The target is coenzyme PQQ synthesis protein D (PqqD) from Bacillota, or possibly one domain of it. The site on it spans several β-strands and their neighboring loops and helices, and the binder is an antibody Fv.

Target sequence: MKIKEGYLVREIADCYIVVPVGERVIEFKGIMTLNDTGNFIWRCLTEDISYNQLLTSILDEYEIDEVTAKADLDDFIQSARESGVLEE

Starting Fv: VH: QVQLKESGPGLVAPSQSLSITCTVSGFSLKDYVANWVRQPPEKGLEWLGMIGGKKYKDYNSALKSRLSITKDNSKSQVFLKMNSLQTDDTARYYCAMLGIYEERAYWGQGTLVTVSA VL: NIMMTQSPSSLAVSAGEKVTMSCKSSQSVFLEQINLNYLAWYQQKPGQSPKLLIYWASFRYSGVPDRFTGSGSGTDFTLTINSVQTEDLAVYYCHQFFVHQTFGGGTKLEIK

The two are predicted to dock like this:
């Protein structure tokens, strides 16, 4: 899975906001804002990565338990699917 | 320091093709949208196209049939190819990071391309 | 394509005067979902590459003096220079990056 091309993350007014570029402007659904963890997950998804590899990267970065990391990742993936930015 | 540097042929004969390379330093090209813009002598700016990801491209609709934009992230290079040049394609050609990237709003110095018989 | 119409095409003012210039797009460049206008203003001094002044219609780019102010939304945009300095001699371009990208024809500012 990876983020579709044509979506960028920018810090605007102290918030990470997903910004569509070009034709993505027409198809973009809703709004997607990210916290620091979400921004990290987004950066990992700039290239194709499996769920388990991404979970490992989160656990290596944040010294949190696996249950918490899975919940955060699942929430991110659900938001990305709803916004239409995820390519599986 | 961020730099964009265009390298082109200078002089091109009519009906030939133009190839220009933009070399980027000071940031990772893969995360950003690169643009090509031209400016004929004593005229305004004309956007030619952009490349965001490897396959994510957009072109000026009037010029689309003659343009190809590609990039190589490992070499930090963006490429412009334009076919079937005519004398009214004489311009300064810029690569640029335009308005979408407030922290990366940089322009190269441009390269002059003259189309003359 | 979204057409960008700038007015006036040129003007001349004395240093210290207030200048306003207009940019109108043929279609809205406002994206409601993120509450942003896909519009920028560029300054091009003689013999130089363009430089970004304003992005998202009203955000001043780093290092741009406070005398430069962008305003407007949707289809109607204004660049204001509150007290023109001699170094502000340039052509000013508006730029939409909503659907494709389009520059306006420019407004040439002369001093004196």

On the target, the strands display Leu8, Arg10, Ile12, Ile17 and Val19, the loops supply Glu5, Gly6 and Val21, and a helical stretch covers Glu23 to Ile26. Residues are numbered sequentially along each chain, without an antibody numbering scheme. None of these binders has been made or assayed, so all structures and effects on binding are predictions. Each design is built from, and compared with, the best one so far, called the current lead.

## Design 1: heavy-chain G52F

The heavy-chain mutation G52F, in CDR-H2, is predicted to be beneficial. Glycine makes no steady contact with the target, whereas phenylalanine rests against target Gly6 and Leu8, plausibly burying nonpolar surface. Elsewhere, heavy-chain Lys54 gains a salt bridge to target Glu47, and heavy-chain Tyr101 gains contacts with target Arg10 and Val19. This design replaces the starting Fv as the current lead.

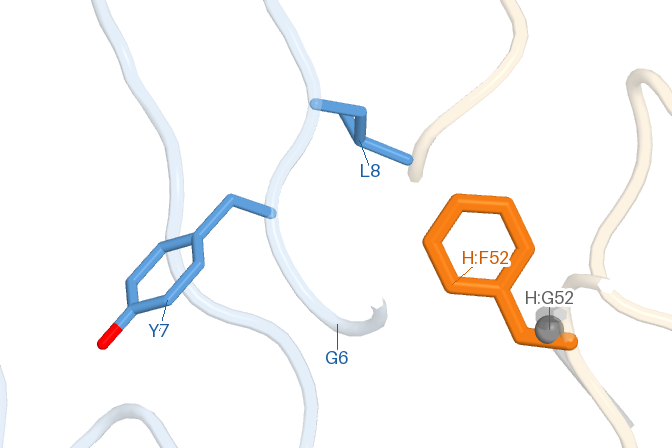
Heavy-chain G52F, with the old residue in gray, the new one in orange, and target Gly6, Tyr7 and Leu8 in blue. Each close-up shows one of several predicted models, with close polar atoms joined by dashes; only those that persist from model to model count as bonds in the text.

## Design 2: heavy-chain F52V

At the same position, heavy-chain F52V is predicted to be neutral. Valine gives up the ring's packing and only grazes target Glu5 and Gly6. Heavy-chain Met50 gains contact with target Val21, while light-chain Phe59 leaves target Ile12. A smaller nonpolar side chain apparently suffices, so the ring's contacts alone may not explain its advantage over glycine. The current lead keeps phenylalanine.

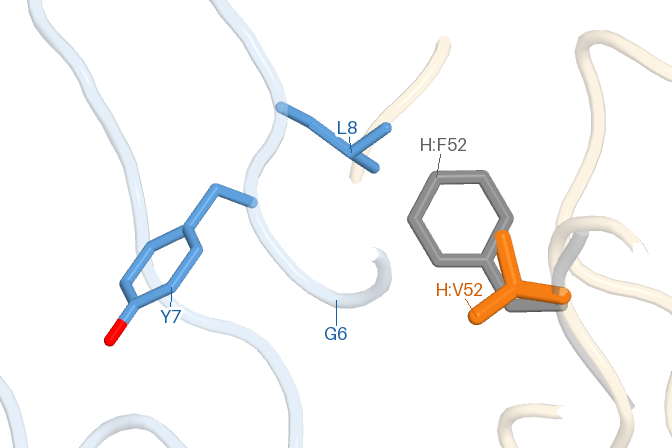
Heavy-chain F52V beside target Gly6, Tyr7 and Leu8.

## Design 3: light-chain L36W + Y38F

Together, the light-chain CDR-L1 mutations L36W + Y38F are predicted to be deleterious. Tryptophan packs against target Ile12, which leucine only brushes. Phenylalanine retains tyrosine's contact with target Val25 but lacks the hydroxyl that hydrogen-bonds to the backbone of target Pro20. Among other shifts, heavy-chain Tyr56 loses its backbone hydrogen bond to target Glu5. The lost bonds may outweigh the added packing, but the effects of the two mutations cannot be separated. Neither is kept.

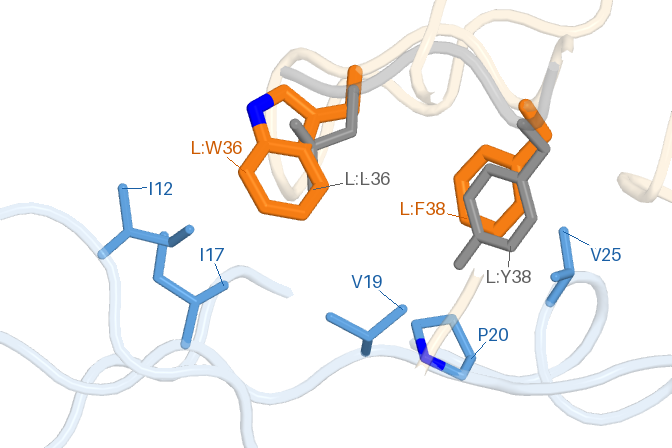
Light-chain L36W + Y38F with target Ile12, Ile17, Val19, Pro20 and Val25.

## Design 4: light-chain I34A

Shortening a CDR-L1 side chain with light-chain I34A is predicted to be deleterious. Isoleucine lies against target Ile17 and Val19, while alanine holds no lasting contact. A methyl group is probably too short to cover this hydrophobic face of the strand, and the current lead retains isoleucine.

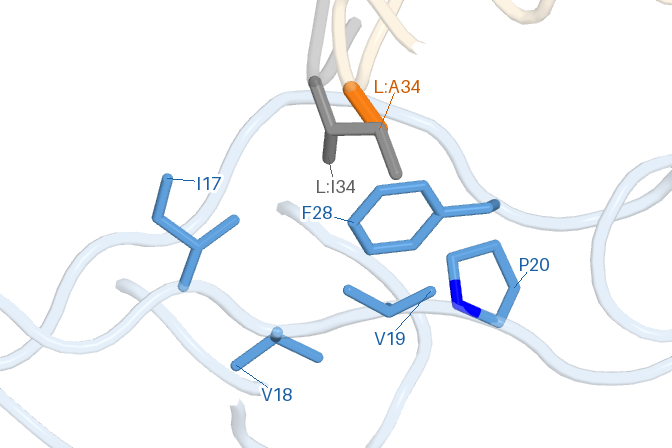
Light-chain I34A near target Ile17, Val18, Val19, Pro20 and Phe28.

## Design 5: light-chain Y38T

For light-chain Y38T, the predicted effect is deleterious. Tyrosine both packs against target Val25 and hydrogen-bonds to the backbone of target Pro20, and threonine does neither. Although threonine also carries a hydroxyl, it likely lacks the reach that the aromatic ring provides. Tyrosine stays.

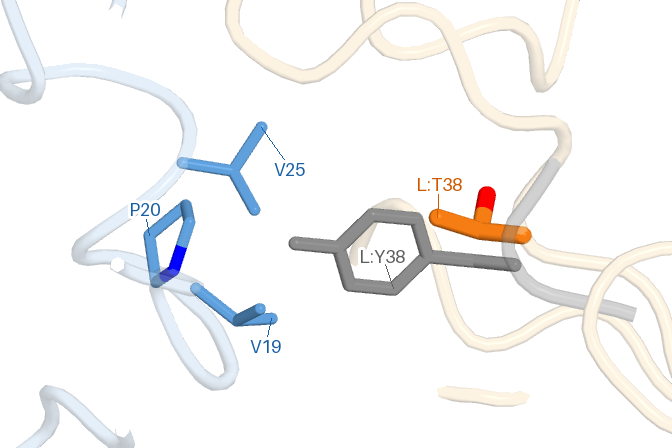
Light-chain Y38T with target Val19, Pro20 and Val25.

## Design 6: light-chain I34T + F98W

The light-chain pair I34T + F98W is predicted to be deleterious. Threonine keeps isoleucine's contact with target Ile17 but loses target Val19. In CDR-L3, tryptophan meets target Val25 as phenylalanine does. Light-chain Val99 gains contact with target Glu23, and heavy-chain Glu103 loses its packing against target Arg10. Poorer coverage of the hydrophobic strand would agree with Design 4, although the tryptophan may also contribute. Both mutations are dropped.

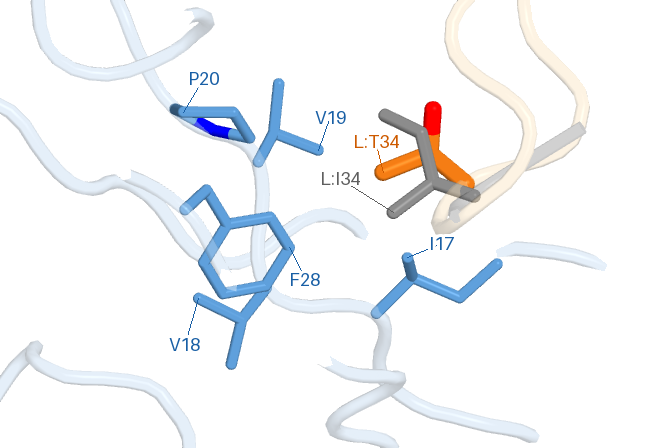
Light-chain I34T near target Ile17, Val18, Val19, Pro20 and Phe28.

## Design 7: heavy-chain F52N

Back in CDR-H2, heavy-chain F52N is predicted to be strongly deleterious. Phenylalanine covers target Gly6 and Leu8, but with asparagine the complex cannot be modelled reliably, so no new contacts can be described. A polar amide may be costly to bury against this surface. The current lead is unchanged.

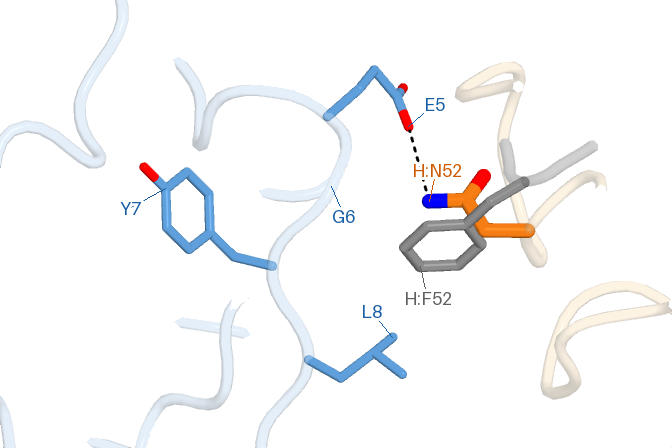
Heavy-chain F52N with target Glu5, Gly6, Tyr7 and Leu8.

## Design 8: heavy-chain G99L

A deleterious effect is predicted for heavy-chain G99L, in CDR-H3. Neither residue makes steady contact with the target, and the only loss is between light-chain Phe59 and target Ile12, which also occurs in the neutral Design 2. The contacts therefore do not explain the result. The loop may need the small size or flexibility of glycine, which is retained.

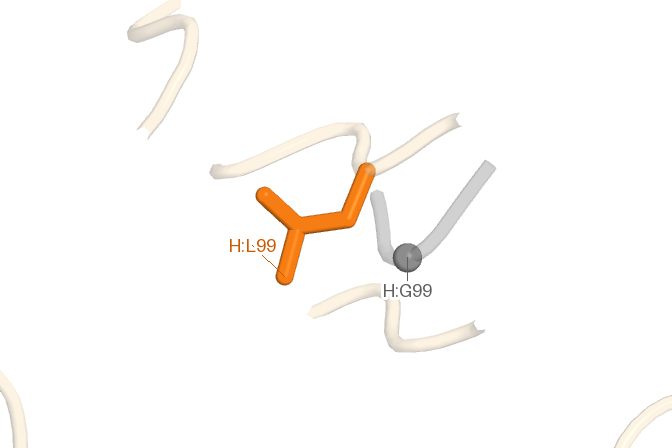
Heavy-chain G99L, with no target residue close enough to draw.

## Design 9: heavy-chain F52T

Heavy-chain F52T is predicted to be deleterious. Threonine loses the packing against target Gly6 and Leu8 and only skims target Val21. Heavy-chain Met50 gains contact with that valine, but heavy-chain Lys54, Lys55 and Tyr56 all lose backbone hydrogen bonds to target Glu5. Threonine is about the size of the valine tolerated in Design 2, which suggests that polarity here unsettles the loop. Phenylalanine remains.

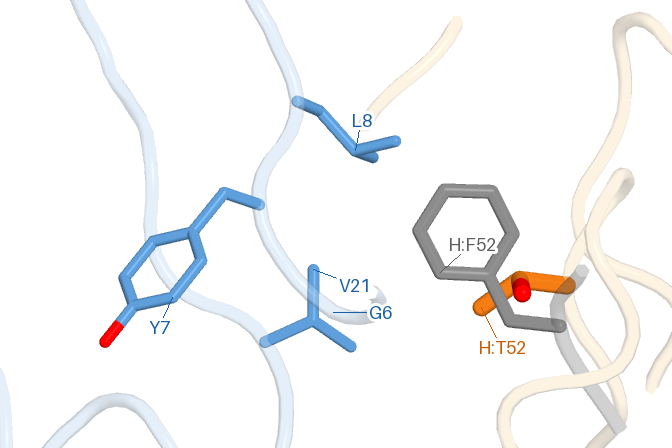
Heavy-chain F52T beside target Gly6, Tyr7, Leu8 and Val21.

## Design 10: heavy-chain D58N

Removing a CDR-H2 charge with heavy-chain D58N is predicted to be beneficial. Aspartate has no stable partner on the target, whereas asparagine packs against target Glu23 and hydrogen-bonds to its backbone. Light-chain Val99 also gains a backbone hydrogen bond to target Glu23 and packs against it and target Val25. The likely reason is that an amide can donate a hydrogen bond and avoids repelling the glutamate. This becomes the current lead, carrying heavy-chain G52F + D58N.

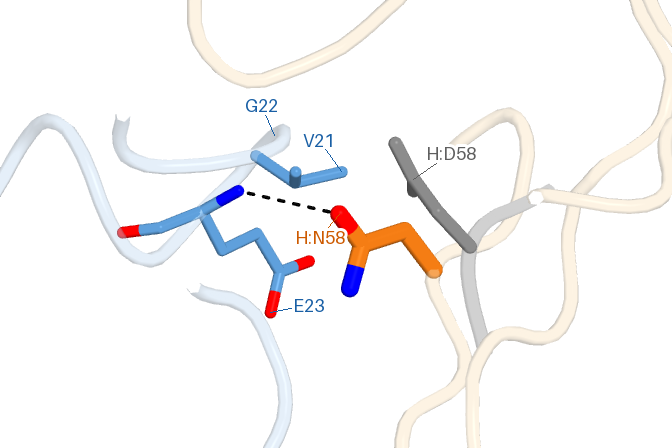
Heavy-chain D58N with target Val21, Gly22 and Glu23.

## Design 11: heavy-chain S28P

In CDR-H1, heavy-chain S28P is predicted to be neutral. Neither serine nor proline engages the target, and light-chain Leu31 loses contact with target Val25 at no evident cost. The loop seems to tolerate proline's restricted backbone without profiting from it, and the mutation is not carried forward.

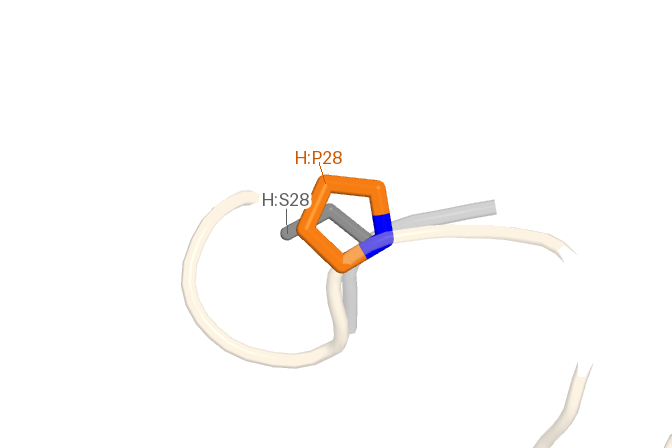
Heavy-chain S28P, with no target residue near enough to show.

## Design 12: heavy-chain K55E

The charge reversal K55E, in heavy-chain CDR-H2, has a neutral predicted effect. Both lysine and glutamate hydrogen-bond to target Glu5 through their backbone. Because that bond does not use the side chain, the charge probably matters little. The current lead keeps lysine.

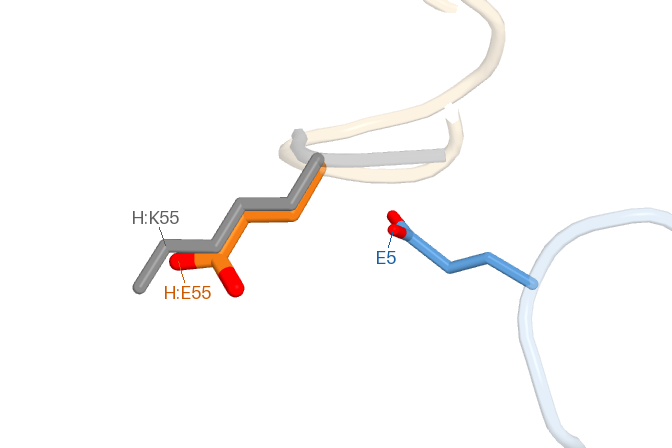
Heavy-chain K55E beside target Glu5.

## Design 13: heavy-chain Y101S

Within CDR-H3, heavy-chain Y101S is predicted to be deleterious. Tyrosine packs against target Leu8, Val19 and Val21, and its backbone hydrogen-bonds to target Arg10. Serine maintains none of these contacts. Heavy-chain Ile100 picks up target Leu8 and Val21, and heavy-chain Phe52 reaches target Tyr7, but this apparently cannot replace the large ring. The mutation is discarded.

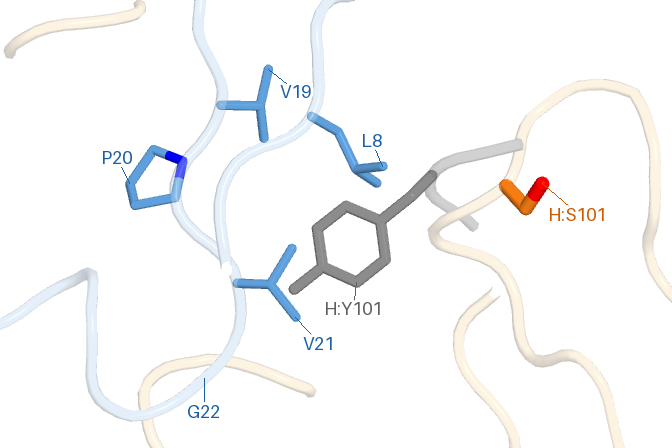
Heavy-chain Y101S with target Leu8, Val19, Pro20, Val21 and Gly22.

## Design 14: heavy-chain K55E + A105D

Combining heavy-chain K55E + A105D is predicted to be neutral. Position 55 again keeps its backbone bond to target Glu5, and position 105, in CDR-H3, has no steady target contact as either alanine or aspartate. A salt bridge appears between heavy-chain Glu102 and target Arg10 without a net gain, perhaps because pairing charges costs them favorable contact with water. The current lead stands.

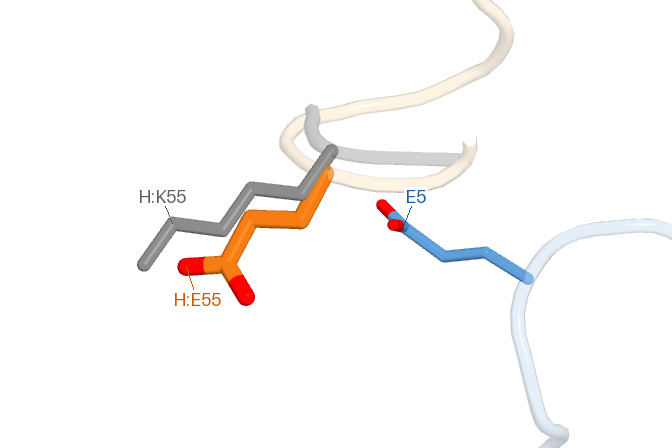
Heavy-chain K55E, one of the paired mutations, with target Glu5.

## Design 15: heavy-chain E103I + A105D

The heavy-chain CDR-H3 pair E103I + A105D is predicted to be beneficial. Glutamate at position 103 makes only marginal contact with target Arg10, whereas isoleucine packs against it, plausibly along the arginine's aliphatic stem. Position 105 still has no steady contact. The backbone of heavy-chain Gly99 gains a hydrogen bond to target Arg10, and heavy-chain Phe52 adds target Glu5 and Tyr7. In exchange, heavy-chain Asn58 loses its contacts with target Glu23, and heavy-chain Tyr56 stops packing against target Val21.

Designs 12 and 14 suggest that A105D does little by itself. That points toward E103I, but it is never tried alone and the two may cooperate. Both are kept.

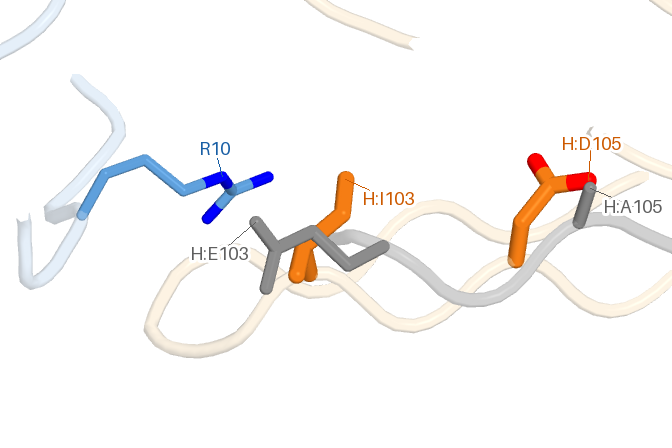
Heavy-chain E103I + A105D with target Arg10.

## The resulting Fv and its interface

Design 15 is the best overall. It carries heavy-chain G52F + D58N + E103I + A105D with the original light chain, and it is predicted to be a large improvement on the starting Fv.

Final Fv: VH: QVQLKESGPGLVAPSQSLSITCTVSGFSLKDYVANWVRQPPEKGLEWLGMIFGKKYKNYNSALKSRLSITKDNSKSQVFLKMNSLQTDDTARYYCAMLGIYEIRDYWGQGTLVTVSA VL: NIMMTQSPSSLAVSAGEKVTMSCKSSQSVFLEQINLNYLAWYQQKPGQSPKLLIYWASFRYSGVPDRFTGSGSGTDFTLTINSVQTEDLAVYYCHQFFVHQTFGGGTKLEIK

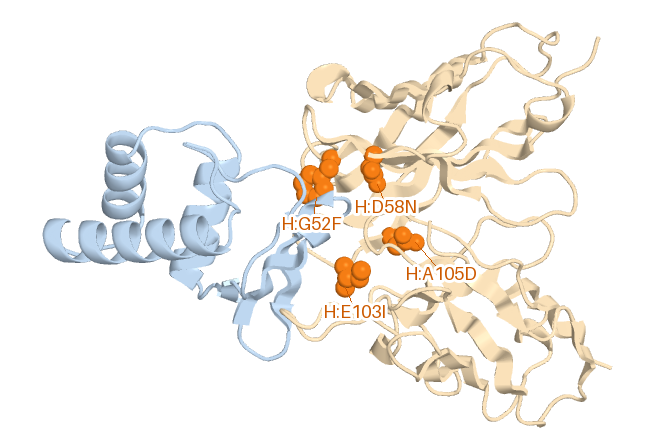
The whole final complex, with the target in pale blue, the binder in pale orange and the side chains that differ from the start as orange spheres.

In CDR-H2, the predictions favor a nonpolar residue at heavy-chain position 52, either phenylalanine or valine. Beside it, the backbone of heavy-chain residues 54 to 56 holds target Glu5, and heavy-chain Tyr56, never varied here, bonds to the target backbone at Val21, Glu23 and Arg24. Asparagine is preferred to aspartate at heavy-chain position 58, although its direct contacts do not persist in the final model.

In CDR-H3, they favor heavy-chain Gly99, the large ring of heavy-chain Tyr101, and heavy-chain Ile103 together with Asp105. In the final model this loop engages target Arg10 through packing and backbone hydrogen bonds, and the tyrosine lies against target Val9 and Arg43. On the light chain, they favor a bulky hydrophobic residue at position 34, over target Ile17 and Val19, and a tyrosine at position 38 that reaches both target Val25 and the backbone of target Pro20.

The changes they disfavor are polar side chains at heavy-chain position 52, added bulk at heavy-chain position 99, and small replacements for heavy-chain Tyr101 or light-chain Ile34 and Tyr38. Overall, PqqD is predicted to prefer a binder that covers its hydrophobic strand surface while preserving the hydrogen bonds around it.